# Reading a RimI-Binding Nanobody One Mutation at a Time

The target is RimI, the bacterial ribosomal protein S18 acetylase, which acetylates the N-terminus of that ribosomal protein. The binder is a nanobody, a single antibody domain that reaches its target largely through three loops, CDR1 to CDR3.

Target sequence (RimI): MEIRLLRPDDANMYWDLRLEALSNNPEAFATSYEEAMSKEDPVREVSKRLADPDSFTFGAIWDDEIVGMMTLVTQETNKLKHAAHLIGVYVSPVVRNKGVGSQLLEKTIEKAKEEGYIEKINLSVVTSNESAIRLYEKAGFYTWGVEEKALKMHGDYYDEKHMTLDISDE

Starting binder sequence (nanobody): EVQLVESGGGVVQPGGSLRLSCVASRIIVSRNIMAWYRQTPGNQRDWLATIMKDGNQIYADSVKGRFTVSRDNAKNTVYLQMNSLRPEDTALYYCRDVRYGYWGQGTLVTVSS

Modelled complex:
Amino acid sequence: MEIRLLRPDDANMYWDLRLEALSNNPEAFATSYEEAMSKEDPVREVSKRLADPDSFTFGAIWDDEIVGMMTLVTQETNKLKHAAHLIGVYVSPVVRNKGVGSQLLEKTIEKAKEEGYIEKINLSVVTSNESAIRLYEKAGFYTWGVEEKALKMHGDYYDEKHMTLDISDE
Amino acid sequence: EVQLVESGGGVVQPGGSLRLSCVASRIIVSRNIMAWYRQTPGNQRDWLATIMKDGNQIYADSVKGRFTVSRDNAKNTVYLQMNSLRPEDTALYYCRDVRYGYWGQGTLVTVSS
């Protein structure tokens, strides 16, 4: 299994995993499955995002497929560029309990540290996703807020924890 | 070149049933995410149903409970079983290979009394 930065040529494999994520963990993503399936050219959109210098997507590659993903988004604005966001986190059940989530998170944090100007990483996670919360806490993320009714899906509401990892100078 | 050939469309009375088929070549349907869409004149294609690589089935709210997507891996074919058909289901129906975005030519379904 290889963990690496994804390139525009990985867009097709990424889109397959994205749809798996939306079908298995719809509450973990703002985009609904129906919205995703309504896109005209989603692979081209993914390819453009993978080429974006302010977006770094890591993939776990196994048997020539992407089985885990995680995206670090940086900001250009001078007042905001010290903070990055972690989004798009998913690990396929087929590689569950093999430490893939930890390895993706380690690589993503390493990338944030390599940028030199990033001082913290923010994320949001639904409060019901206990395994993801444990993963983030183990890596040093702390919760600073809980957003009630952050997502609405099929008439139900989901709360989100807002968590931060401080990565200043080590 | 990937080809998707839909068939099974036709004219049916309200409340009736039809089974659509999509025969694929140069892709393996069990190793790809396959989806059904429909289109009425002057409108965008609407997503209806998806069968995932693992066989998991996902439906748009408008057809849930009436339509069933399935596949036959030996025939490299995806199916859409349509029950309790309504005049609003009249459309051109397409199957799609999600990874590469290929479309079939469509098969026409007309629901009229």

Residues are numbered sequentially along each chain. Every structure and every outcome below is computed, not measured in a laboratory, so whether any of these designs really binds is unknown.

The site on RimI is built mostly from helices. One stretch offers N12, W15, D16, L19, E20 and S23; another offers Y33, E34 and M37, with K39 and E40 in a nearby loop and E65 on a strand. It is a mixed surface: greasy patches around L19, Y33 and M37, and acidic spots at D16, E34 and E65.

In the starting model, the binder's CDR2 lies over Y33, L19 and S23 through T50, M52 and I58, while K53 forms salt bridges with D16 and E65. In CDR3, R99 pairs with the same two acids and also contacts N12. Framework residues Y37 and W47 reach M37 and its neighbours, and I33 in CDR1 packs against L19 and D16. One awkward feature is the binder's D61, which sits close to the target's E34, negative near negative.

Each trial below changes the best design so far and is compared with it.

## Q57T

How does Q57T affect the binder's affinity for RimI? No discernible effect is predicted, so the best design so far stays as it was. Q57 is in CDR2 but has no steady contact with the target, and T57 has none either. Swapping one polar side chain for another where neither touches RimI probably leaves little to gain or lose.

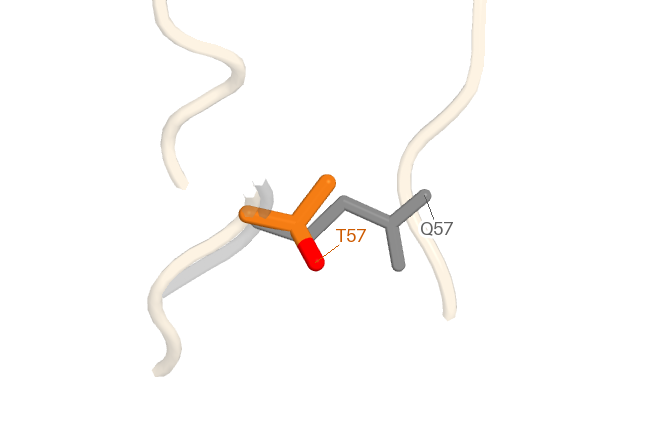
Close-up of Q57T, with the old side chain in gray and the new one in orange; no target residue (blue) is close enough to be drawn. Here and below, any dashes link polar atoms that lie close in one sampled model; the description keeps to bonds found in a majority of the models.

## T50S

Were the binder to carry T50S, would it hold RimI more firmly? Yes, more firmly, according to the prediction, and S50 is carried forward. T50, in CDR2, packs against the target's Y33. S50 keeps that packing and adds a hydrogen bond to Y33. The smaller side chain, still with its hydroxyl, may simply suit this spot better. Around it, M52 gains contact with S23, while I33 and K53 lose their packing on D16.

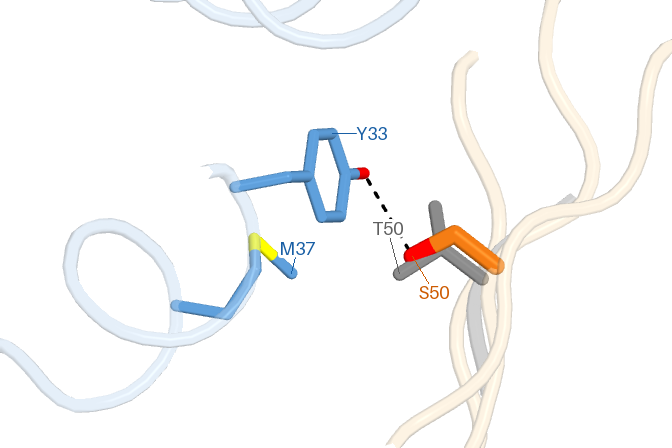
Close-up of T50S beside Y33 and M37 of the target.

## R99N

Does R99N favour binding or disfavour it? It disfavours it strongly in the prediction, and R99 stays. In CDR3, R99 forms salt bridges with the target's D16 and E65, packs on N12, M13 and D16, and bonds to N12 through its backbone. N99 keeps only a hydrogen bond to D16. Asparagine is shorter and uncharged, so it likely cannot replace an arginine that serves two acids at once.

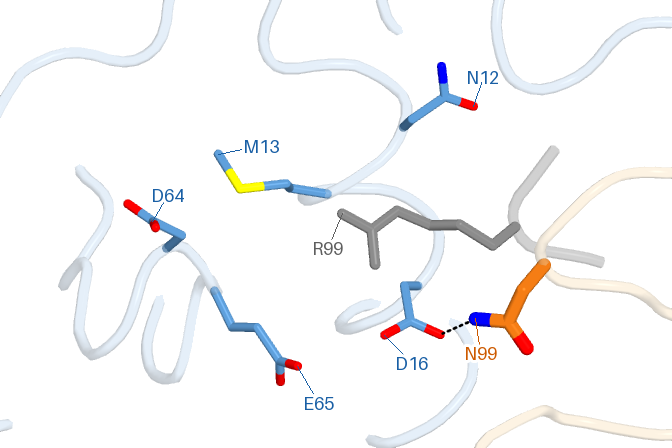
Close-up of R99N with N12, M13, D16, D64 and E65 of the target.

## M52N

Would you expect M52N to help this binder engage RimI? No, it should hinder engagement, and by a large margin in the prediction; M52 is kept. M52 is a CDR2 residue packed against L19, S23 and Y33 of the target. The model gives no trustworthy placement for the variant, so its contacts cannot be read. A likely reason is that a small polar side chain is a poor substitute for a long, greasy one on this surface.

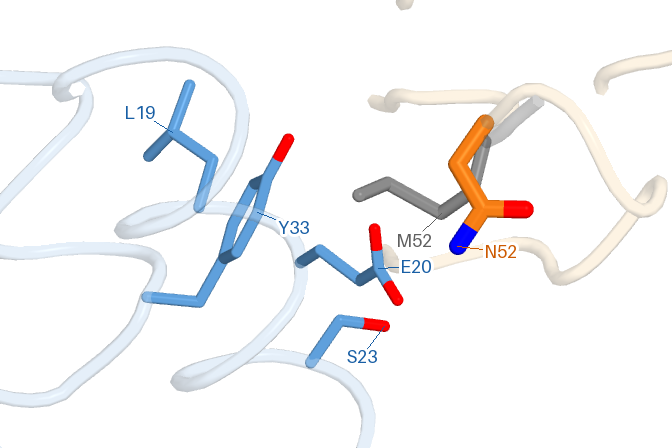
Close-up of M52N laid onto the earlier design's pose, near L19, E20, S23 and Y33 of the target.

## S50R

Does S50R reduce the binder's affinity for RimI? Yes, the predicted reduction is large, and S50 remains in the best design so far. S50 touches Y33 with both packing and a hydrogen bond. With R50 the model no longer settles on a reliable pose, so there are no new contacts to compare. Arginine is much bulkier than serine and charged, and either property could be the problem at this position.

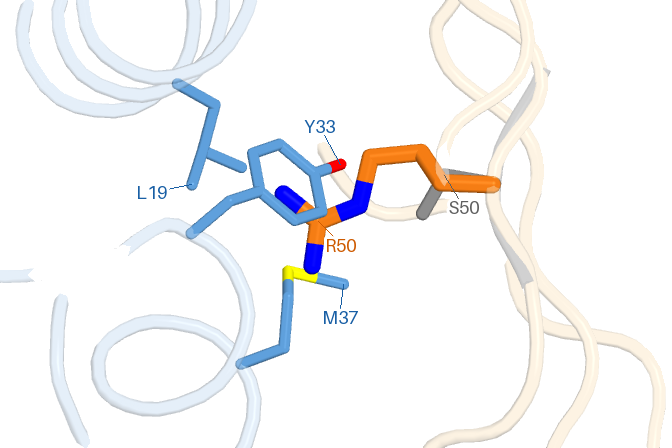
Close-up of S50R laid onto the earlier design's pose, near L19, Y33 and M37 of the target.

## I58L

What does I58L do to the binder's affinity for RimI? Nothing discernible, the prediction says, so I58 is retained. This CDR2 residue packs on the target's Y33; L58 does the same and also reaches S23. Isoleucine and leucine are similar in size and equally nonpolar, which probably explains why the exchange makes so little difference.

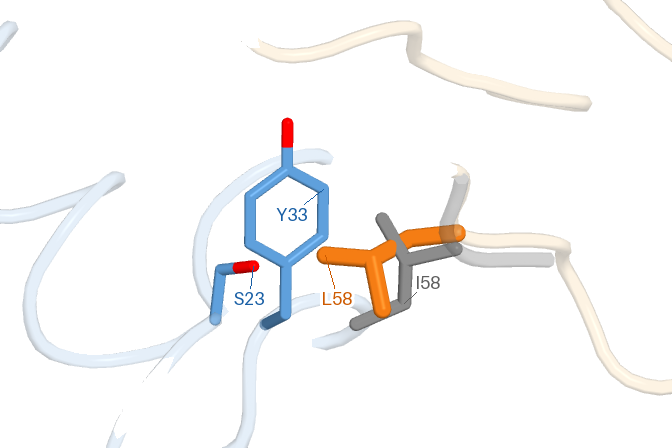
Close-up of I58L beside S23 and Y33 of the target.

## S50L

If S50L were made, would the binder hold RimI more firmly? No, far less firmly in the prediction, and S50 stays. L50 packs on both Y33 and M37, so it touches more of the target's greasy surface than S50 does, but it gives up the hydrogen bond to Y33. Nearby, M52 moves off Y33 and onto E20, while R96 gains a hydrogen bond to the backbone of E40. Leucine's larger, nonpolar side chain seems a poor trade for serine here.

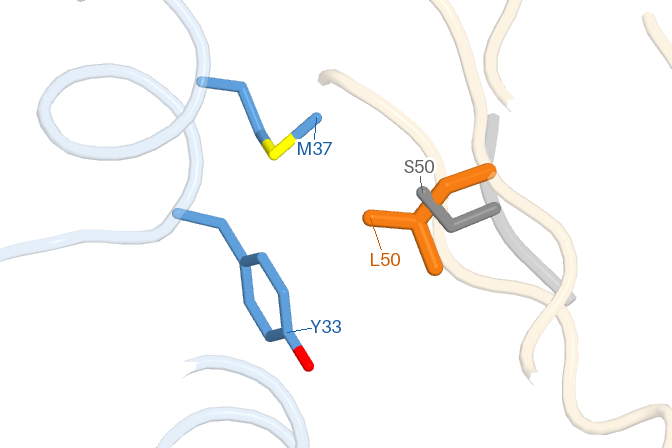
Close-up of S50L beside Y33 and M37 of the target.

## V98A

Does V98A favour binding or disfavour it? It favours it, by the prediction, and A98 joins S50 in the best design so far. V98, in CDR3, packs on the target's M37. A98 makes only light contact with W15, L19 and M37, so the gain does not come from more packing at this position. A smaller side chain may fit more easily here. The model also moves D61 away from E34, which ends a clash of like charges but costs a backbone hydrogen bond.

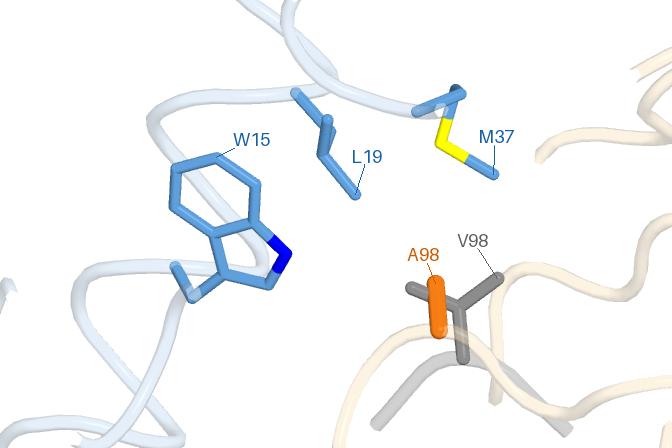
Close-up of V98A near W15, L19 and M37 of the target.

## M52F

Would you expect M52F to help the binder engage RimI? No, it should hinder engagement, according to the prediction, and M52 stays. M52 packs on S23 and Y33 in the current model. F52 keeps both contacts and adds L19, so the contact list alone does not explain the loss. Phenylalanine is nonpolar too, but its rigid ring may adapt less well to this surface than methionine's flexible chain.

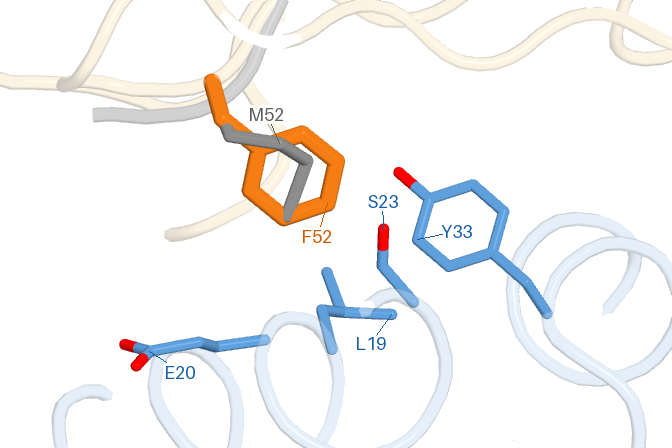
Close-up of M52F with L19, E20, S23 and Y33 of the target.

## S50G

Does S50G lower the binder's affinity for RimI? Yes, it is predicted to lower it, so S50 is kept. Glycine has no side chain to offer, and G50 only grazes Y33, losing the hydrogen bond. Contacts appear elsewhere: M52 reaches L19, N56 bonds to S23, and R96 bonds to the backbone of E40. They do not make up the difference in the prediction, perhaps because serine's hydroxyl matters at this spot.

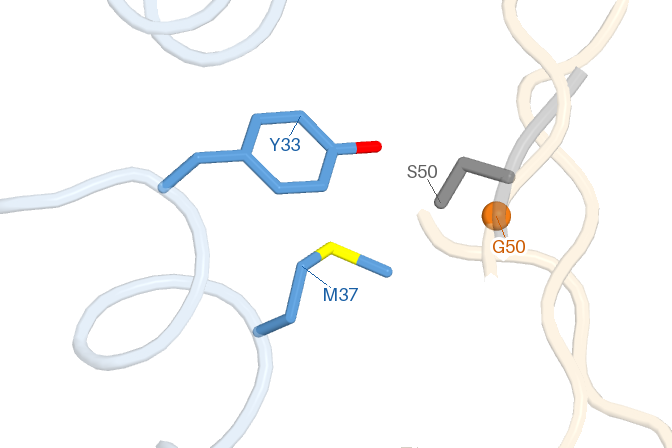
Close-up of S50G beside Y33 and M37 of the target.

## A98L

How does A98L affect the binder's affinity for RimI? The prediction is a decrease, and A98 remains. L98 packs properly on L19 and M37, where A98 makes only light contact. Around it, though, Y37 loses its contacts with M37, R99 loses its backbone bond to N12, and D61 returns to E34's side. The larger side chain probably crowds this part of the interface.

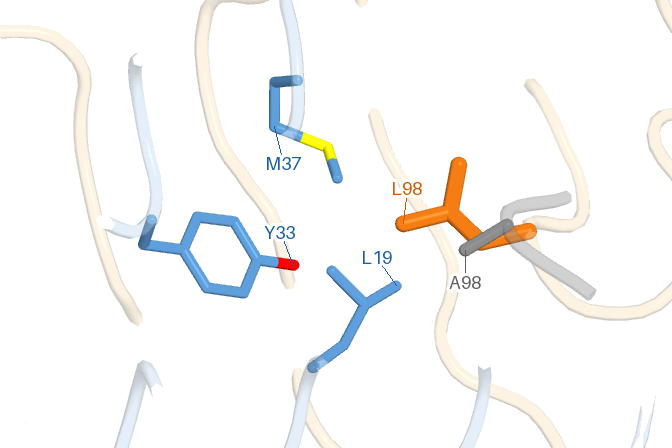
Close-up of A98L with L19, Y33 and M37 of the target.

## R96P

With R96P in place, would the binder hold RimI more firmly? No, about as firmly as before in the prediction, so R96 stays. R96 sits in CDR3 and makes only loose contact with M37, K39 and E40; P96 makes no steady contact. Other residues shift: A98 gains a backbone bond to W15 and Y100 a hydrogen bond to the backbone of M37, while R99 loses its backbone bond to N12 and its salt bridge with E65. These gains and losses may roughly cancel.

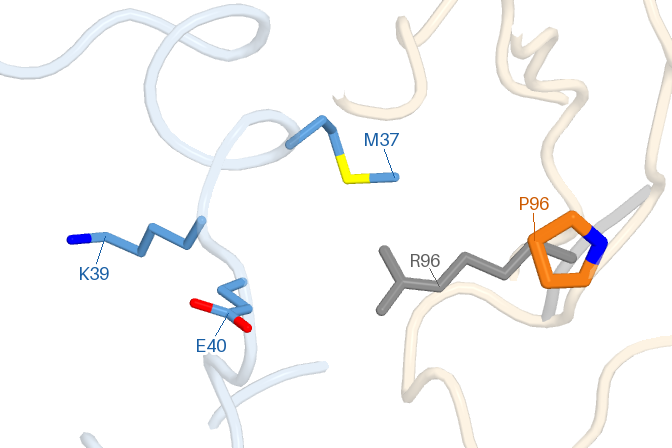
Close-up of R96P near M37, K39 and E40 of the target.

## R96W

Does R96W favour binding or disfavour it? It disfavours it strongly, by the prediction, and R96 is kept. W96 packs on L19 and M37, a firmer hold than R96 has. Meanwhile R99 loses its packing on N12 and D16 and its salt bridge with D16, and D61 ends up near E34 again. A likely reading is that the bulky ring gains greasy contact at the expense of R99's charged one.

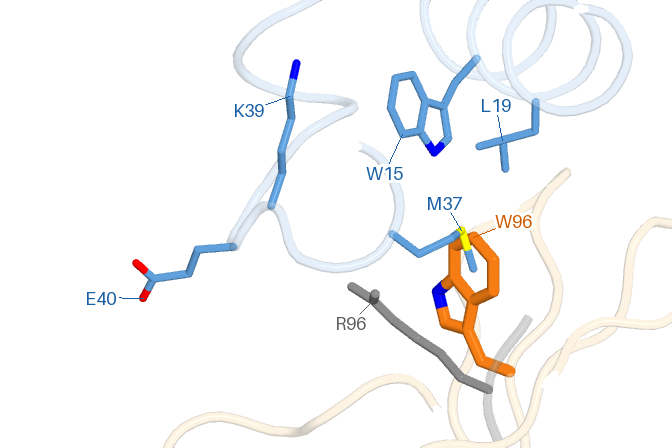
Close-up of R96W with W15, L19, M37, K39 and E40 of the target.

## I58D

Would you expect I58D to help the binder engage RimI? No, it should hinder engagement in the prediction, and I58 stays. D58 packs on S23 and Y33 and even gains a hydrogen bond to S23, so it makes more contacts than I58 does. Placing a negative charge where a nonpolar side chain rested against Y33 probably costs more than that bond returns.

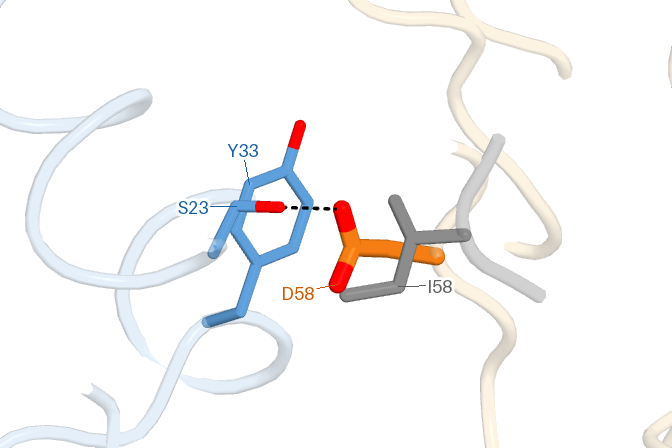
Close-up of I58D beside S23 and Y33 of the target.

## S50N

Does S50N reduce the binder's affinity for RimI? Yes, a reduction is predicted, and S50 is retained. N50 keeps both the hydrogen bond and the packing with Y33, so its own contacts do not account for the result. One change nearby is that M52 no longer packs on Y33. Asparagine is polar like serine but larger, and that extra size may be what disturbs the fit.

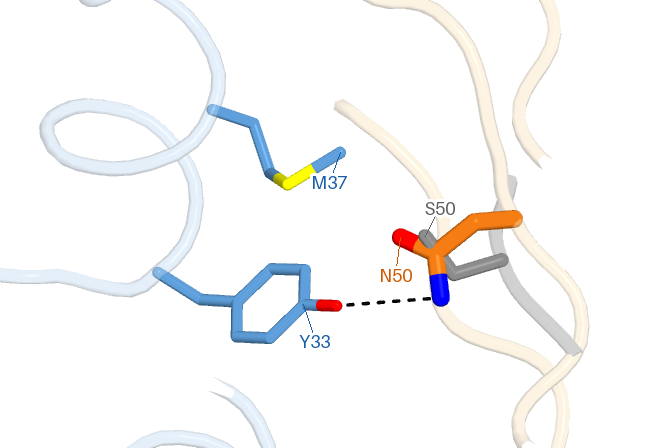
Close-up of S50N beside Y33 and M37 of the target.

## Y100K

What does Y100K do to the binder's affinity for RimI? It lowers it in the prediction, so Y100 stays. Y100, in CDR3, packs on the target's N12; K100 has no steady contact. A98 picks up a backbone bond to W15 and packing on M37, but R99 loses its backbone bond to N12 and its salt bridge with E65. Losing the aromatic ring's packing probably contributes.

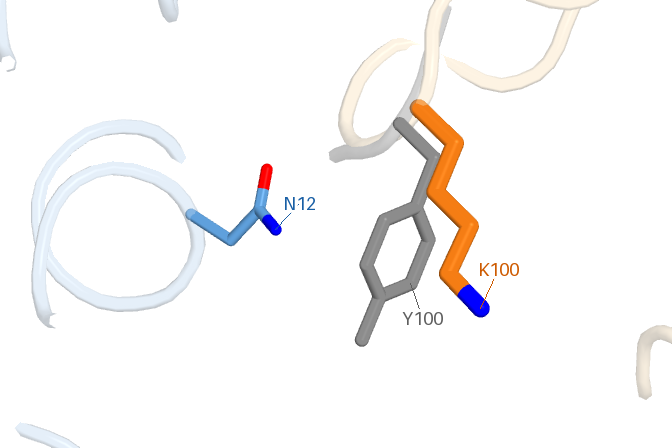
Close-up of Y100K beside N12 of the target.

## S50Y

Suppose the binder carried S50Y: would it hold RimI more firmly? No, far less firmly, the prediction says, and S50 is kept. The model finds no dependable placement for the variant, so no contacts can be compared. Tyrosine has a hydroxyl, as serine does, but carries it on a large ring, which suggests that size is the obstacle.

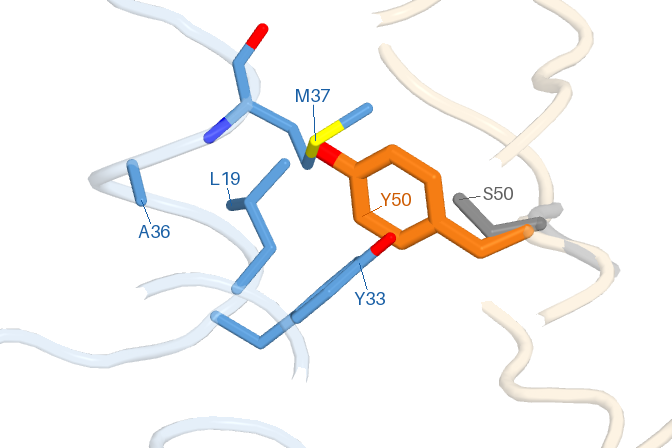
Close-up of S50Y laid onto the earlier design's pose, near L19, Y33, A36 and M37 of the target.

## R99F

Does R99F favour binding or disfavour it? It disfavours it in the prediction, and R99 stays. F99 keeps the backbone bond to N12 and the packing on N12 and D16, but both salt bridges, to D16 and E65, are gone. Y100 also loses its packing on N12. Phenylalanine can fill space but has no charge to offer the two acids, which likely explains much of the loss.

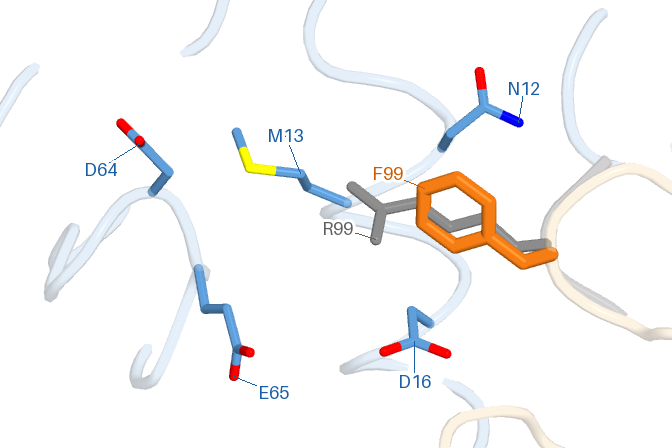
Close-up of R99F with N12, M13, D16, D64 and E65 of the target.

## The best design overall

The best design overall carries T50S+V98A. It is predicted to bind far better than the starting design, though the model's confidence in its interface is only moderate.

Final binder sequence: EVQLVESGGGVVQPGGSLRLSCVASRIIVSRNIMAWYRQTPGNQRDWLASIMKDGNQIYADSVKGRFTVSRDNAKNTVYLQMNSLRPEDTALYYCRDARYGYWGQGTLVTVSS

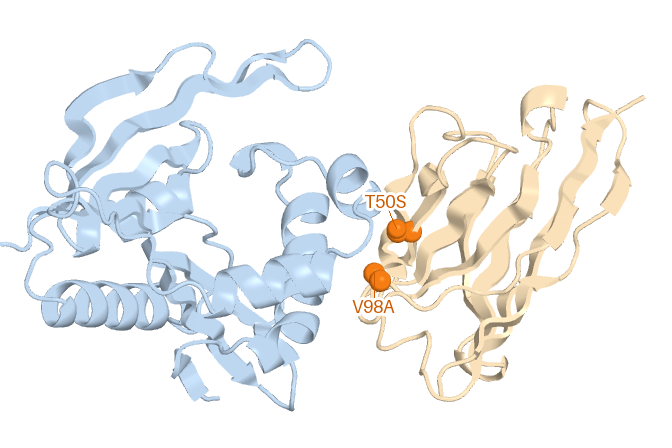
The whole final complex, with the target in pale blue, the binder in pale orange and the side chains that differ from the start as orange spheres.

## What this target wants from a binder

The predictions favor a long, positively charged side chain at position 99, facing D16 and E65 of RimI. Neither a short polar residue nor an aromatic one replaces arginine there. Next to it, tyrosine at 100 is preferred to lysine, the only alternative tried.

Against Y33, they favor a small side chain with a hydroxyl at position 50. Serine does better than threonine, and glycine, asparagine, leucine, arginine and tyrosine all do worse than serine. Position 52 favors flexible, greasy methionine over phenylalanine, and far more over asparagine. Position 58 accepts isoleucine or leucine but not aspartate.

Position 98 favors small alanine over valine or leucine, even though the larger residues pack more. Position 96 tolerates arginine or proline, but tryptophan is best avoided. Position 57, away from the target, takes glutamine or threonine equally well.

I33, Y37, W47 and K53 also contact RimI in the final model, but no trial changes them, so their importance remains untested. The broad lesson is that extra contacts do not guarantee a better prediction: here it favors matching charge to the acidic spots, keeping greasy residues where they already fit, and avoiding bulk at positions 50 and 98.